Design review: an 85-residue minibinder against a Bacillota chemotaxis protein

The target is a chemotaxis protein from Bacillota, and the sequence used may be a single domain of it. The binder is a small helical protein of 85 residues. Every structure and every outcome described here was computed; none was measured in a laboratory.

Target sequence: MKKGNIILLNGVSSSGKTTVAKALLNKLPDYFHYSLDSFDLVIEQMEDRDNNRLIPVATEYYFHRTIAMFADTGVNLIVDHVIHDAFTREDWQKSLSGYPVMSVGVFCPLDELERREKERGDRRIGQAKEQLEFVHMEEVYDLKVDTFRDGLEGCVEKILQQMQAELE

Starting design: MFDKQFLGIAKFIMRYAKDEKQAKKFEKEAEKRHKKDKEVLEDALKFVKMVQNGDDDEKIYKLFYKLYVESPLFRQQIARIIRRS

Backbone model:
């Protein structure tokens, strides 16, 4: 009856959440990466946009409940998320407040975020700066990491150390 | 009057909708997503028009707030823009 553990990685898309998640998997062989973005692609594939057949429920509603379903069966997850508003935050809390969640804020300095946006070339410059006005707001993290200042290996080490501290 | 997190989202979407290409994408998505809800569709298209015309920001915030609070489908549209744009 032991619930699976949940590592929540929250931050803007250009902050390096997915890269950290993948690097964590190398150290945590009994964890699985579960991404809001990947799940939303599944939802989008179910829809028929040409015939206006769209799912009328927020993707995050299903995402949060499926996280709980995995944890209820003892599956450990690295959850890759963007909690952007009060509706999403409230639904997360409603669905997962009784679960073993370690919340990690994933940060990156603004000038590096802008450099990463420039390299992509497919986004409006300055979007990450604007998203920081509402992502992370009112979030309380167990740990904050910075993908540029700490580096990838540094982020992983901080997360592993925090996990070990919570066991003791 | 509006909380800071809401204002951050509204401003982000207003900046998104100022670009003509993104405004057209927004309108096309709104037409597909809100076809069965005439009031929401009309308000979503009005939002884009007000942004493009440079209307008063407070009037735009009020319209966006109405849409955002009252329509889960509008919130989905916005959430996808935040994640994918």
């Amino acid at each position: 009856m032991k619930k699976g553990n949940i590592i929540l990685l929250n931050g803007v898309s250009s902050s390096g959440k997915t890269t950290v998640a993948k690097a964590l998997l190398n150290k945590l062989p009994d964890y699985f990466h579960y991404s809001l973005d990947s799940f939303d692609l599944v939802i989008e594939q179910m829809e028929d946009r040409d015939n206006n057949r769209l799912i009328p429920v927020a993707t995050e509603y299903y995402f949060h409940r499926t996280i709980a379903m995995f944890a209820d069966t003892g599956v450990n997850l690295i959850v890759d998320h963007v909690i952007h508003d009060a509706f999403t935050r409230e639904d997360w809390q409603k669905s997962l407040s009784g679960y073993p969640v370690m919340s990690v804020g994933v940060f990156c300095p603004l000038d590096e975020l802008e450099r990463r946006e420039k390299e992509r070339g497919d986004r409006r410059i300055g979007q990450a700066k604007e998203q920081l006005e509402f992502v992370h707001m009112e979030e309380v993290y167990d740990l904050k990491v910075d993908t540029f200042r700490d580096g990838l290996e540094g982020c992983v080490e901080k997360i592993l150390q925090q996990m070990q501290a919570e066991l003791e | 009057m509006f909380d800071k997190q809401f204002l951050g989202i509204a401003k982000f979407i207003m900046r998104y909708a100022k670009d003509e290409k993104q405004a057209k994408k927004f309108e096309k998505e709104a037409e597909k997503r809100h076809k069965k809800d005439k009031e929401v569709l009309e308000d979503a298209l009005k939002f884009v028009k007000m942004v493009q015309n440079g209307d008063d920001d407070e009037k735009i915030y009020k319209l966006f707030y109405k849409l955002y609070v009252e329509s889960p489908l509008f919130r989905q549209q916005i959430a996808r823009i935040i994640r994918r744009s």

In the starting model, three stretches of the binder meet the target. Helix 1 lies along the target's 123–137 region: F12 rests against Q127, E130, Q131 and F134, R15 forms salt bridges with E130 and E133, and I9 touches D85 and F134. Nearby, the side chain of Q5 hydrogen-bonds to the backbone of the target's H84, A86 and F134. Helix 2 and the loop after it face the target's 47–54 loop, where E29 pairs with R49, R33 touches L54 and K35 touches N52. Helix 5 covers the rest. L73 sits against P56, Q76 reaches the backbone of I55 and V57, and I82 lies on H84 and F134. The arginines R80, R83 and R84 face an acidic patch that includes D40, E44, E47 and E60. From helix 4, Y68 meets D85 and F87.

Each variant below was compared with the template, meaning the best design up to that point. A variant that scored higher became the new template; otherwise the template stayed as it was.

The first variant carried F12→Q, in the middle of helix 1. It was far inferior by the score, and the template was kept. F12 had been lying across the target's Q127, E130, Q131 and F134. With glutamine there, the model no longer settled on a trustworthy way of binding, so no new contacts can be read. Glutamine is polar and has no ring, and the probable cost was the loss of aromatic contact with this surface.

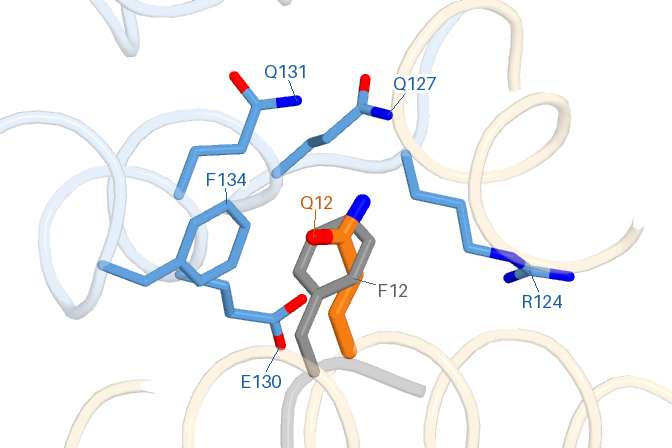
F12→Q in close-up, with the old side chain in gray, the new one in orange and the target's residues in blue, including Q127, E130, Q131 and F134. Throughout, dashed lines are the polar contacts of just the one model drawn; the text counts only contacts that most of the models share.

The next mutation was Q5→I, near the start of helix 1. The predicted effect was strongly negative, and the template did not change. Q5 had used its side chain to hydrogen-bond to the backbone of the target's H84, A86 and F134, while also touching D85, F134 and M137. The isoleucine variant gave no dependable binding arrangement. Isoleucine's side chain cannot form hydrogen bonds, which probably counted against it here.

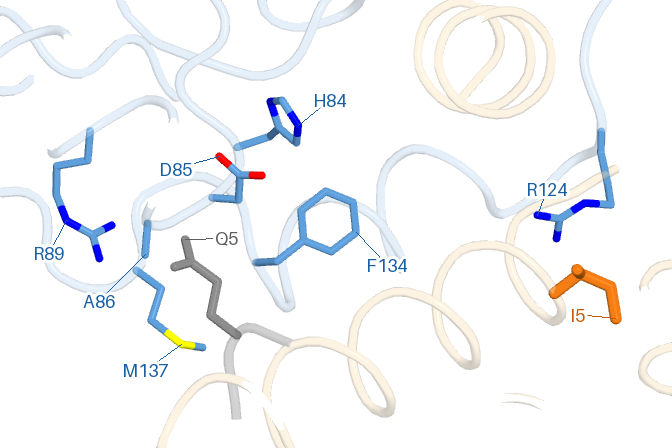
Q5→I, with the variant laid onto the earlier design's pose, near the target's H84, D85, A86, F134 and M137.

R83→V changed a residue near the end of helix 5. This variant was inferior by the score, though not drastically, and was not carried forward. R83 had formed salt bridges with the target's D40 and E60 and rested on L36 and D40. Valine kept only a faint contact with L36 and D37. The likely reason is charge: valine has none to offer the two acidic residues.

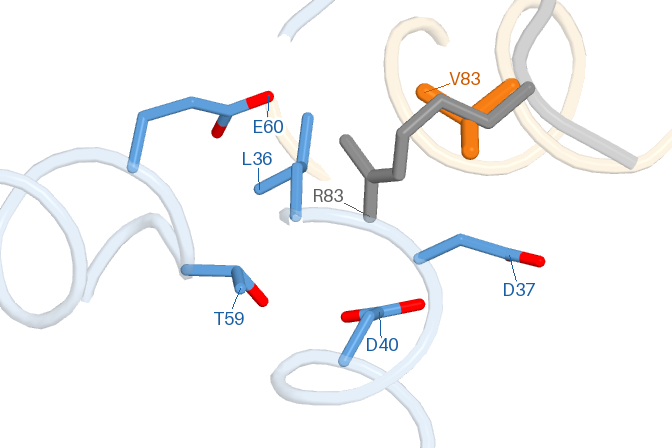
R83→V in close-up, beside the target's L36, D37, D40, T59 and E60.

Position 5 was then changed again, this time as Q5→M. By the score this variant was level with the template, which stayed in place. Methionine gave up the side chain's hydrogen bonds to the target's backbone but held D85, F134 and M137 and added contact with A86. Elsewhere, the backbone hydrogen bond from S85 to the target's Q127 disappeared. Methionine's long, unbranched side chain may have recovered in contact what it lost in hydrogen bonding, which would set it apart from isoleucine.

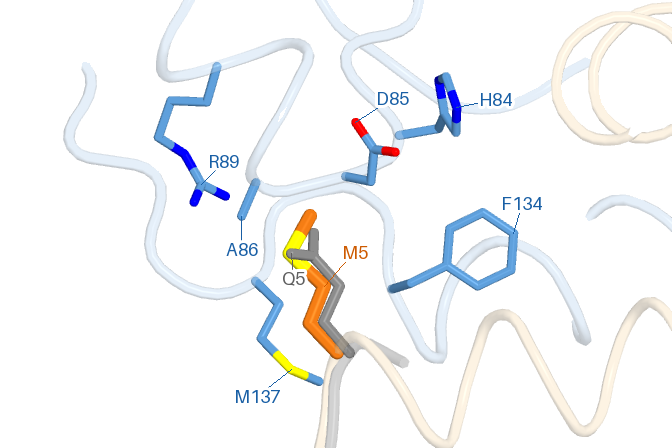
Q5→M in close-up, with the target's H84, D85, A86, R89, F134 and M137.

I9→Y put a large aromatic residue in helix 1, one turn on from Q5. It was far inferior by the score, and the template remained. I9 had made a compact contact with the target's D85 and F134. With tyrosine, the prediction lost any reliable placement of the binder. Tyrosine is much bulkier than isoleucine, so a shortage of room is a reasonable inference.

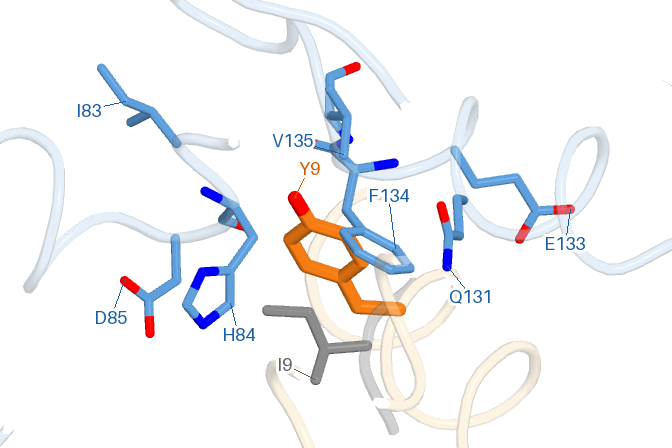
I9→Y, with the variant laid onto the earlier design's pose, near the target's H84, D85, Q131, E133 and F134.

The same position was next made smaller, with I9→V. This variant was superior by the score and became the new template. Valine still touched the target's F134 but no longer reached D85. On helix 5, the side chain of Q76 exchanged its hydrogen bond to the backbone of I55 for one to T59. Set beside the tyrosine result, this suggests that a small greasy side chain suits the spot, although the local contacts alone would not have foretold a gain.

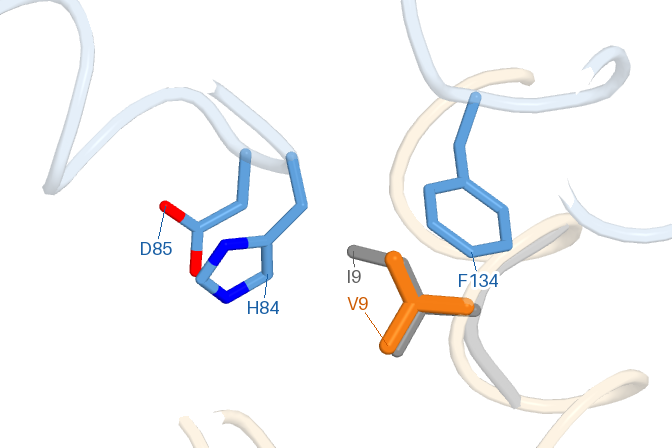
I9→V in close-up, with the target's H84, D85 and F134.

K35→A shortened a residue in the loop after helix 2. The predicted effect was positive, and the mutation was carried forward together with V9. K35 had rested against the target's N52, whereas alanine made no lasting contact with the target. Nearby, K32 gave up a salt bridge with D50 and gained a hydrogen bond from its side chain to the backbone of R49. The backbone hydrogen bond from S85 to Q127 was also lost. These changes do not clearly explain the improvement; at most, they suggest that the lysine contributed little here.

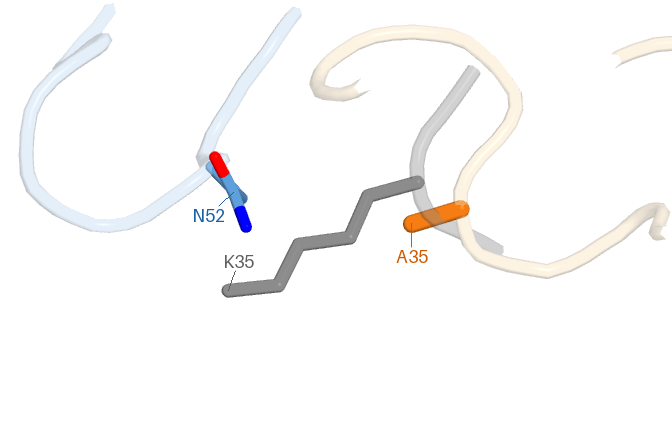
K35→A in close-up, with the target's N52.

R83→E reversed the charge at a position already tested with valine. It was far inferior by the score, a heavier predicted penalty than valine's, and the template was unchanged. Glutamate still touched the target's L36, but the salt bridges to D40 and E60 were gone, and its negative charge now sat close to E60. Repulsion between like charges is the natural inference. The hydrogen bond from K32 to the backbone of R49 was lost as well.

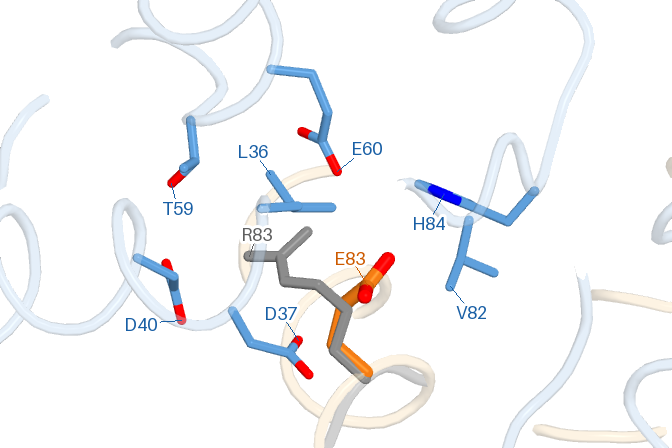
R83→E in close-up, with the target's L36, D37, D40, T59 and E60.

G8→V added a side chain to helix 1 where there had been none. The predicted effect was strongly negative, and the template was kept. G8 had only brushed the target's E133 and F134, while valine pressed firmly against both. The binder also gained contacts with N52 through A35 and K36, and K32 recovered its salt bridge with D50. Against that, Q5 lost its contact with F134, Q76 lost A58, and K32 lost its hydrogen bond to the backbone of R49. More contact did not mean a better prediction, perhaps because the added bulk disturbed neighbors that already fitted.

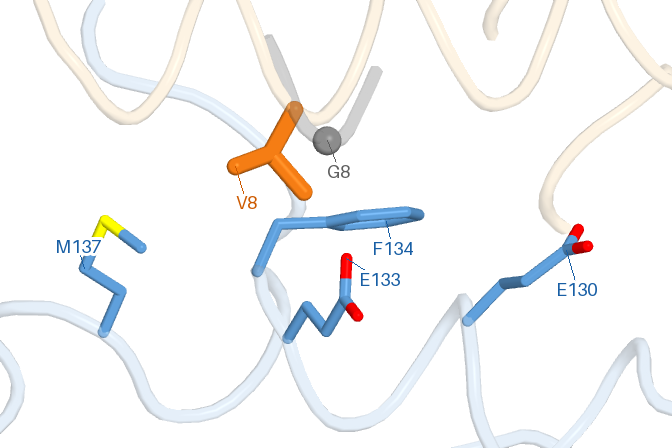
G8→V in close-up, with the target's E130, E133, F134 and M137.

Q5→F brought an aromatic ring to position 5. This variant was far inferior by the score, and the template stood. In the current template, the side chain of Q5 hydrogen-bonded to the backbone of the target's A86 and F134 and also to R89. Phenylalanine touched D85, A86, R89, F134 and M137 but made none of those hydrogen bonds. Q76 also lost its contact with A58 and its hydrogen bond to the backbone of T59, while E29, K32 and K36 gained contacts around the target's 49–52 loop. The likely problem is that a bulky, nonpolar ring replaced a side chain that had been meeting polar partners.

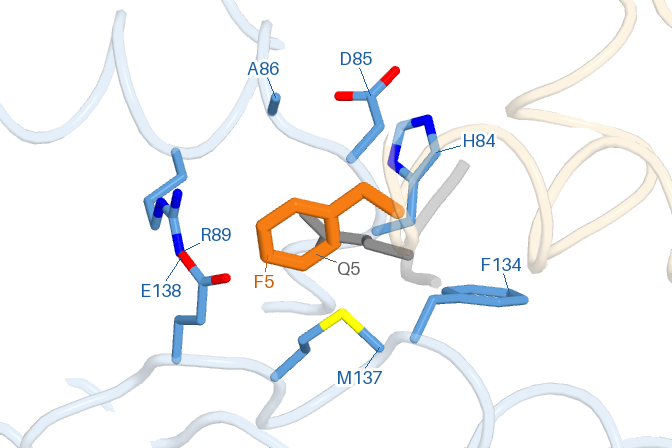
Q5→F in close-up, with the target's H84, D85, A86, R89, F134 and M137.

L73→N swapped a greasy residue for a polar one at the start of helix 5. It was superior by the score and joined V9 and A35 in the template. Leucine had rested on the target's P56. Asparagine stayed against P56, and the two residues now shared a hydrogen bond between their backbones. Close by, the side chain of R33 gained a hydrogen bond to the backbone of I55, and Q76 gained contact with V57, while R83 no longer touched D40 by packing. The inference is that this edge does not need a greasy side chain; how much asparagine's own side chain contributed is unclear.

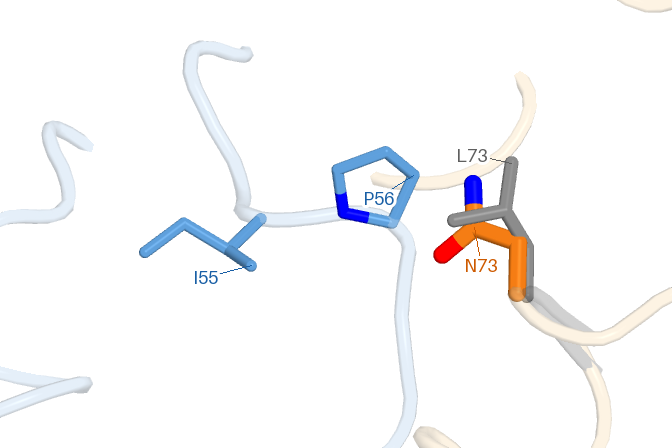
L73→N in close-up, with the target's I55 and P56.

F12→K returned to the middle of helix 1 with a positive charge. By the score it matched the template, which was retained. Phenylalanine had rested on the target's Q127, E130 and F134. Lysine kept E130 and F134 and formed a salt bridge with E130, but it also came close to the like-charged R124. Among the arginines and the C-terminus, R80 touched E44, R83 gained a backbone hydrogen bond to Q127, and S85 changed the way it bonded to R124. The attraction to E130 probably made up for the lost ring, which neutral glutamine could not do.

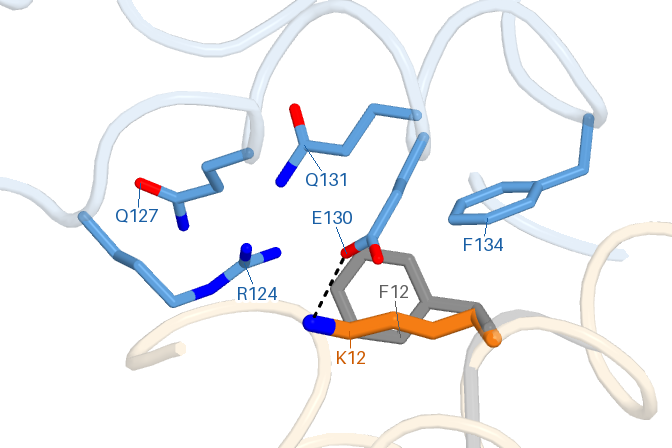
F12→K in close-up, with the target's R124, Q127, E130, Q131 and F134.

Y68→E replaced the tyrosine that helix 4 presents to the target. It was far inferior by the score, and the template was kept. Y68 had hydrogen-bonded to D85 and rested on D85 and F87. With glutamate, no credible binding arrangement emerged. A negative charge facing D85 is a poor match, and the aromatic contact with F87 was gone too.

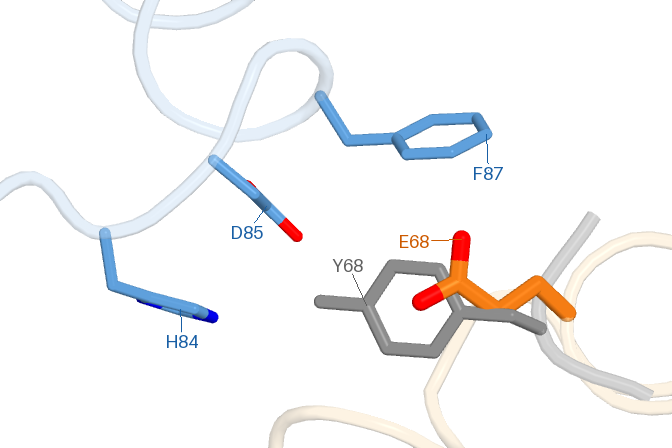
Y68→E, with the variant laid onto the earlier design's pose, near the target's H84, D85 and F87.

Y68→R tried the opposite charge at the same place. The predicted effect was again strongly negative, and nothing was carried forward. Here too the model failed to commit to a binding arrangement. Arginine could in principle attract D85, so charge alone does not explain both results. What the two replacements share is the loss of tyrosine's aromatic ring, and that is the more likely cause.

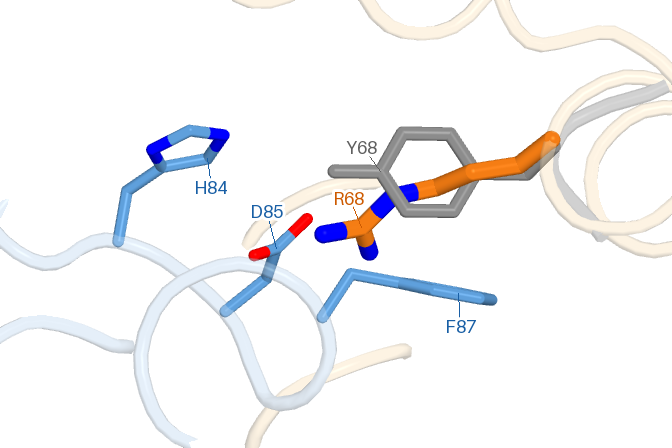
Y68→R, with the variant laid onto the earlier design's pose, near the target's H84, D85 and F87.

S85→F changed the binder's C-terminal residue. This variant was on a par with the template by the score and did not replace it. S85 had shared a backbone-to-backbone hydrogen bond with the target's R124. Phenylalanine lost that bond and lay against R124 instead. Farther along, R80 gained contact with E44 and R83 a salt bridge with D37. The gains and losses appear to have roughly cancelled.

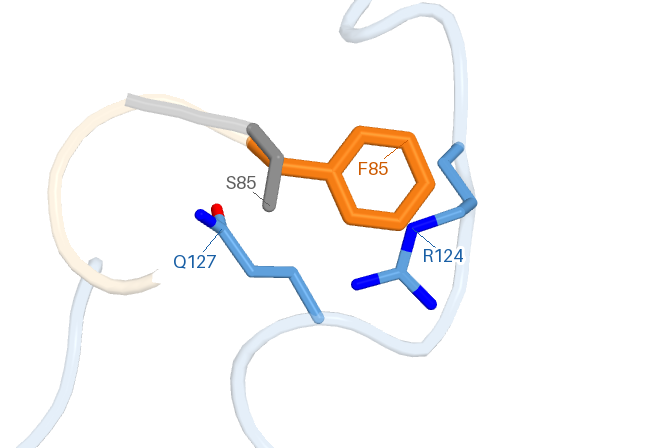
S85→F in close-up, with the target's R124 and Q127.

I82→M altered a greasy residue near the end of helix 5. It was inferior by the score, and the template was retained. Isoleucine rested on the target's H84 and F134, while its backbone hydrogen-bonded to Q127 and Q131. Methionine kept the contacts with H84 and F134 and the bond to Q131 but lost the one to Q127. S85 gained a backbone hydrogen bond to Q127 and R83 gained contact with D40, yet the variant still fell short. The lost backbone bond may be part of the reason.

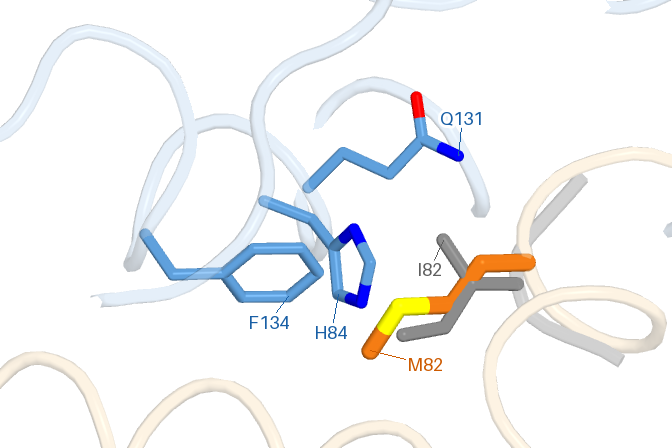
I82→M in close-up, with the target's H84, Q131 and F134.

V69→G removed a side chain from helix 4. The score showed no real difference, and the template stayed. Both valine and glycine made only a marginal contact with the target's F87, and the one other change was a new contact between R83 and D40. A side chain that does so little at the interface probably has little to lose there.

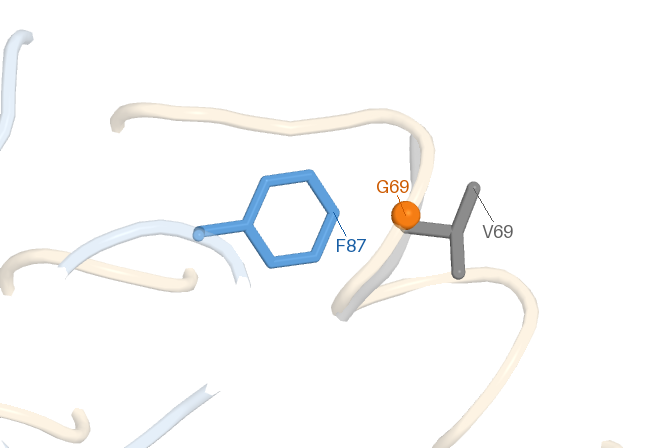
V69→G in close-up, with the target's F87.

Q5→L tested another greasy residue at position 5. It was inferior by the score, less severely than phenylalanine, and was not adopted. Leucine touched the target's D85, A86, F134 and M137, but the side chain's hydrogen bonds to R89 and to the backbone of A86 and F134 were lost. I82 also lost its backbone hydrogen bond to Q127. As with phenylalanine, good greasy contact apparently did not pay for the missing polar partners.

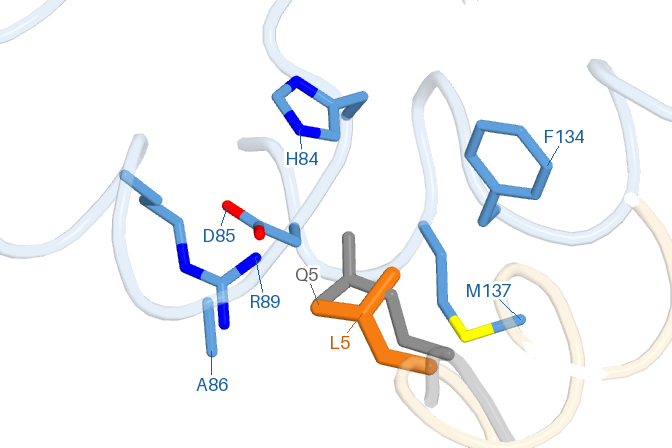
Q5→L in close-up, with the target's H84, D85, A86, R89, F134 and M137.

The overall best design is therefore the template carrying I9→V/K35→A/L73→N. By the score it was far superior to the starting design, and its predicted interface is confident.

Final design: MFDKQFLGVAKFIMRYAKDEKQAKKFEKEAEKRHAKDKEVLEDALKFVKMVQNGDDDEKIYKLFYKLYVESPNFRQQIARIIRRS

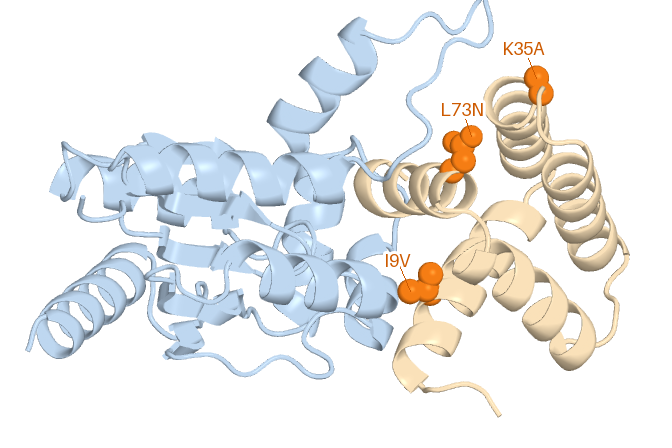
The whole final complex, with the target in pale blue, the binder in pale orange and the side chains that differ from the starting design shown as orange spheres.

For anyone continuing against this target, the predictions favor the following. Near the target's D85 and F87, keep the tyrosine at position 68, since neither a negative nor a positive replacement held the complex together in the model. At position 83, facing D40 and E60, keep a positive charge: a neutral residue was predicted to be worse, and a negative one much worse. At position 5, glutamine remains the safest choice because its side chain meets polar partners around A86, F134 and R89. Methionine matched it in the starting design but was not retested in the later template, while isoleucine, leucine and phenylalanine all lost ground.

Along the target's 124–134 stretch, position 12 favors either an aromatic ring or a positive charge that can reach E130, and disfavors neutral glutamine. Position 9 favors a small greasy residue, with valine ahead of isoleucine and tyrosine far behind. Position 8 should stay glycine, at least rather than valine. At position 82, isoleucine was preferred to methionine.

At the edges, asparagine was preferred to leucine beside P56, and alanine to lysine at position 35, although the contacts explain neither gain fully. Positions 69 and 85 tolerated the changes tried and may offer room for other aims. R15, R80 and R84 were never varied, but their salt bridges with the target's acidic residues give reason to leave them alone. Above all, the predictions warn against adding bulk simply to gain contact: valine at position 8 and phenylalanine at position 5 both touched the target well and were still predicted to be much worse.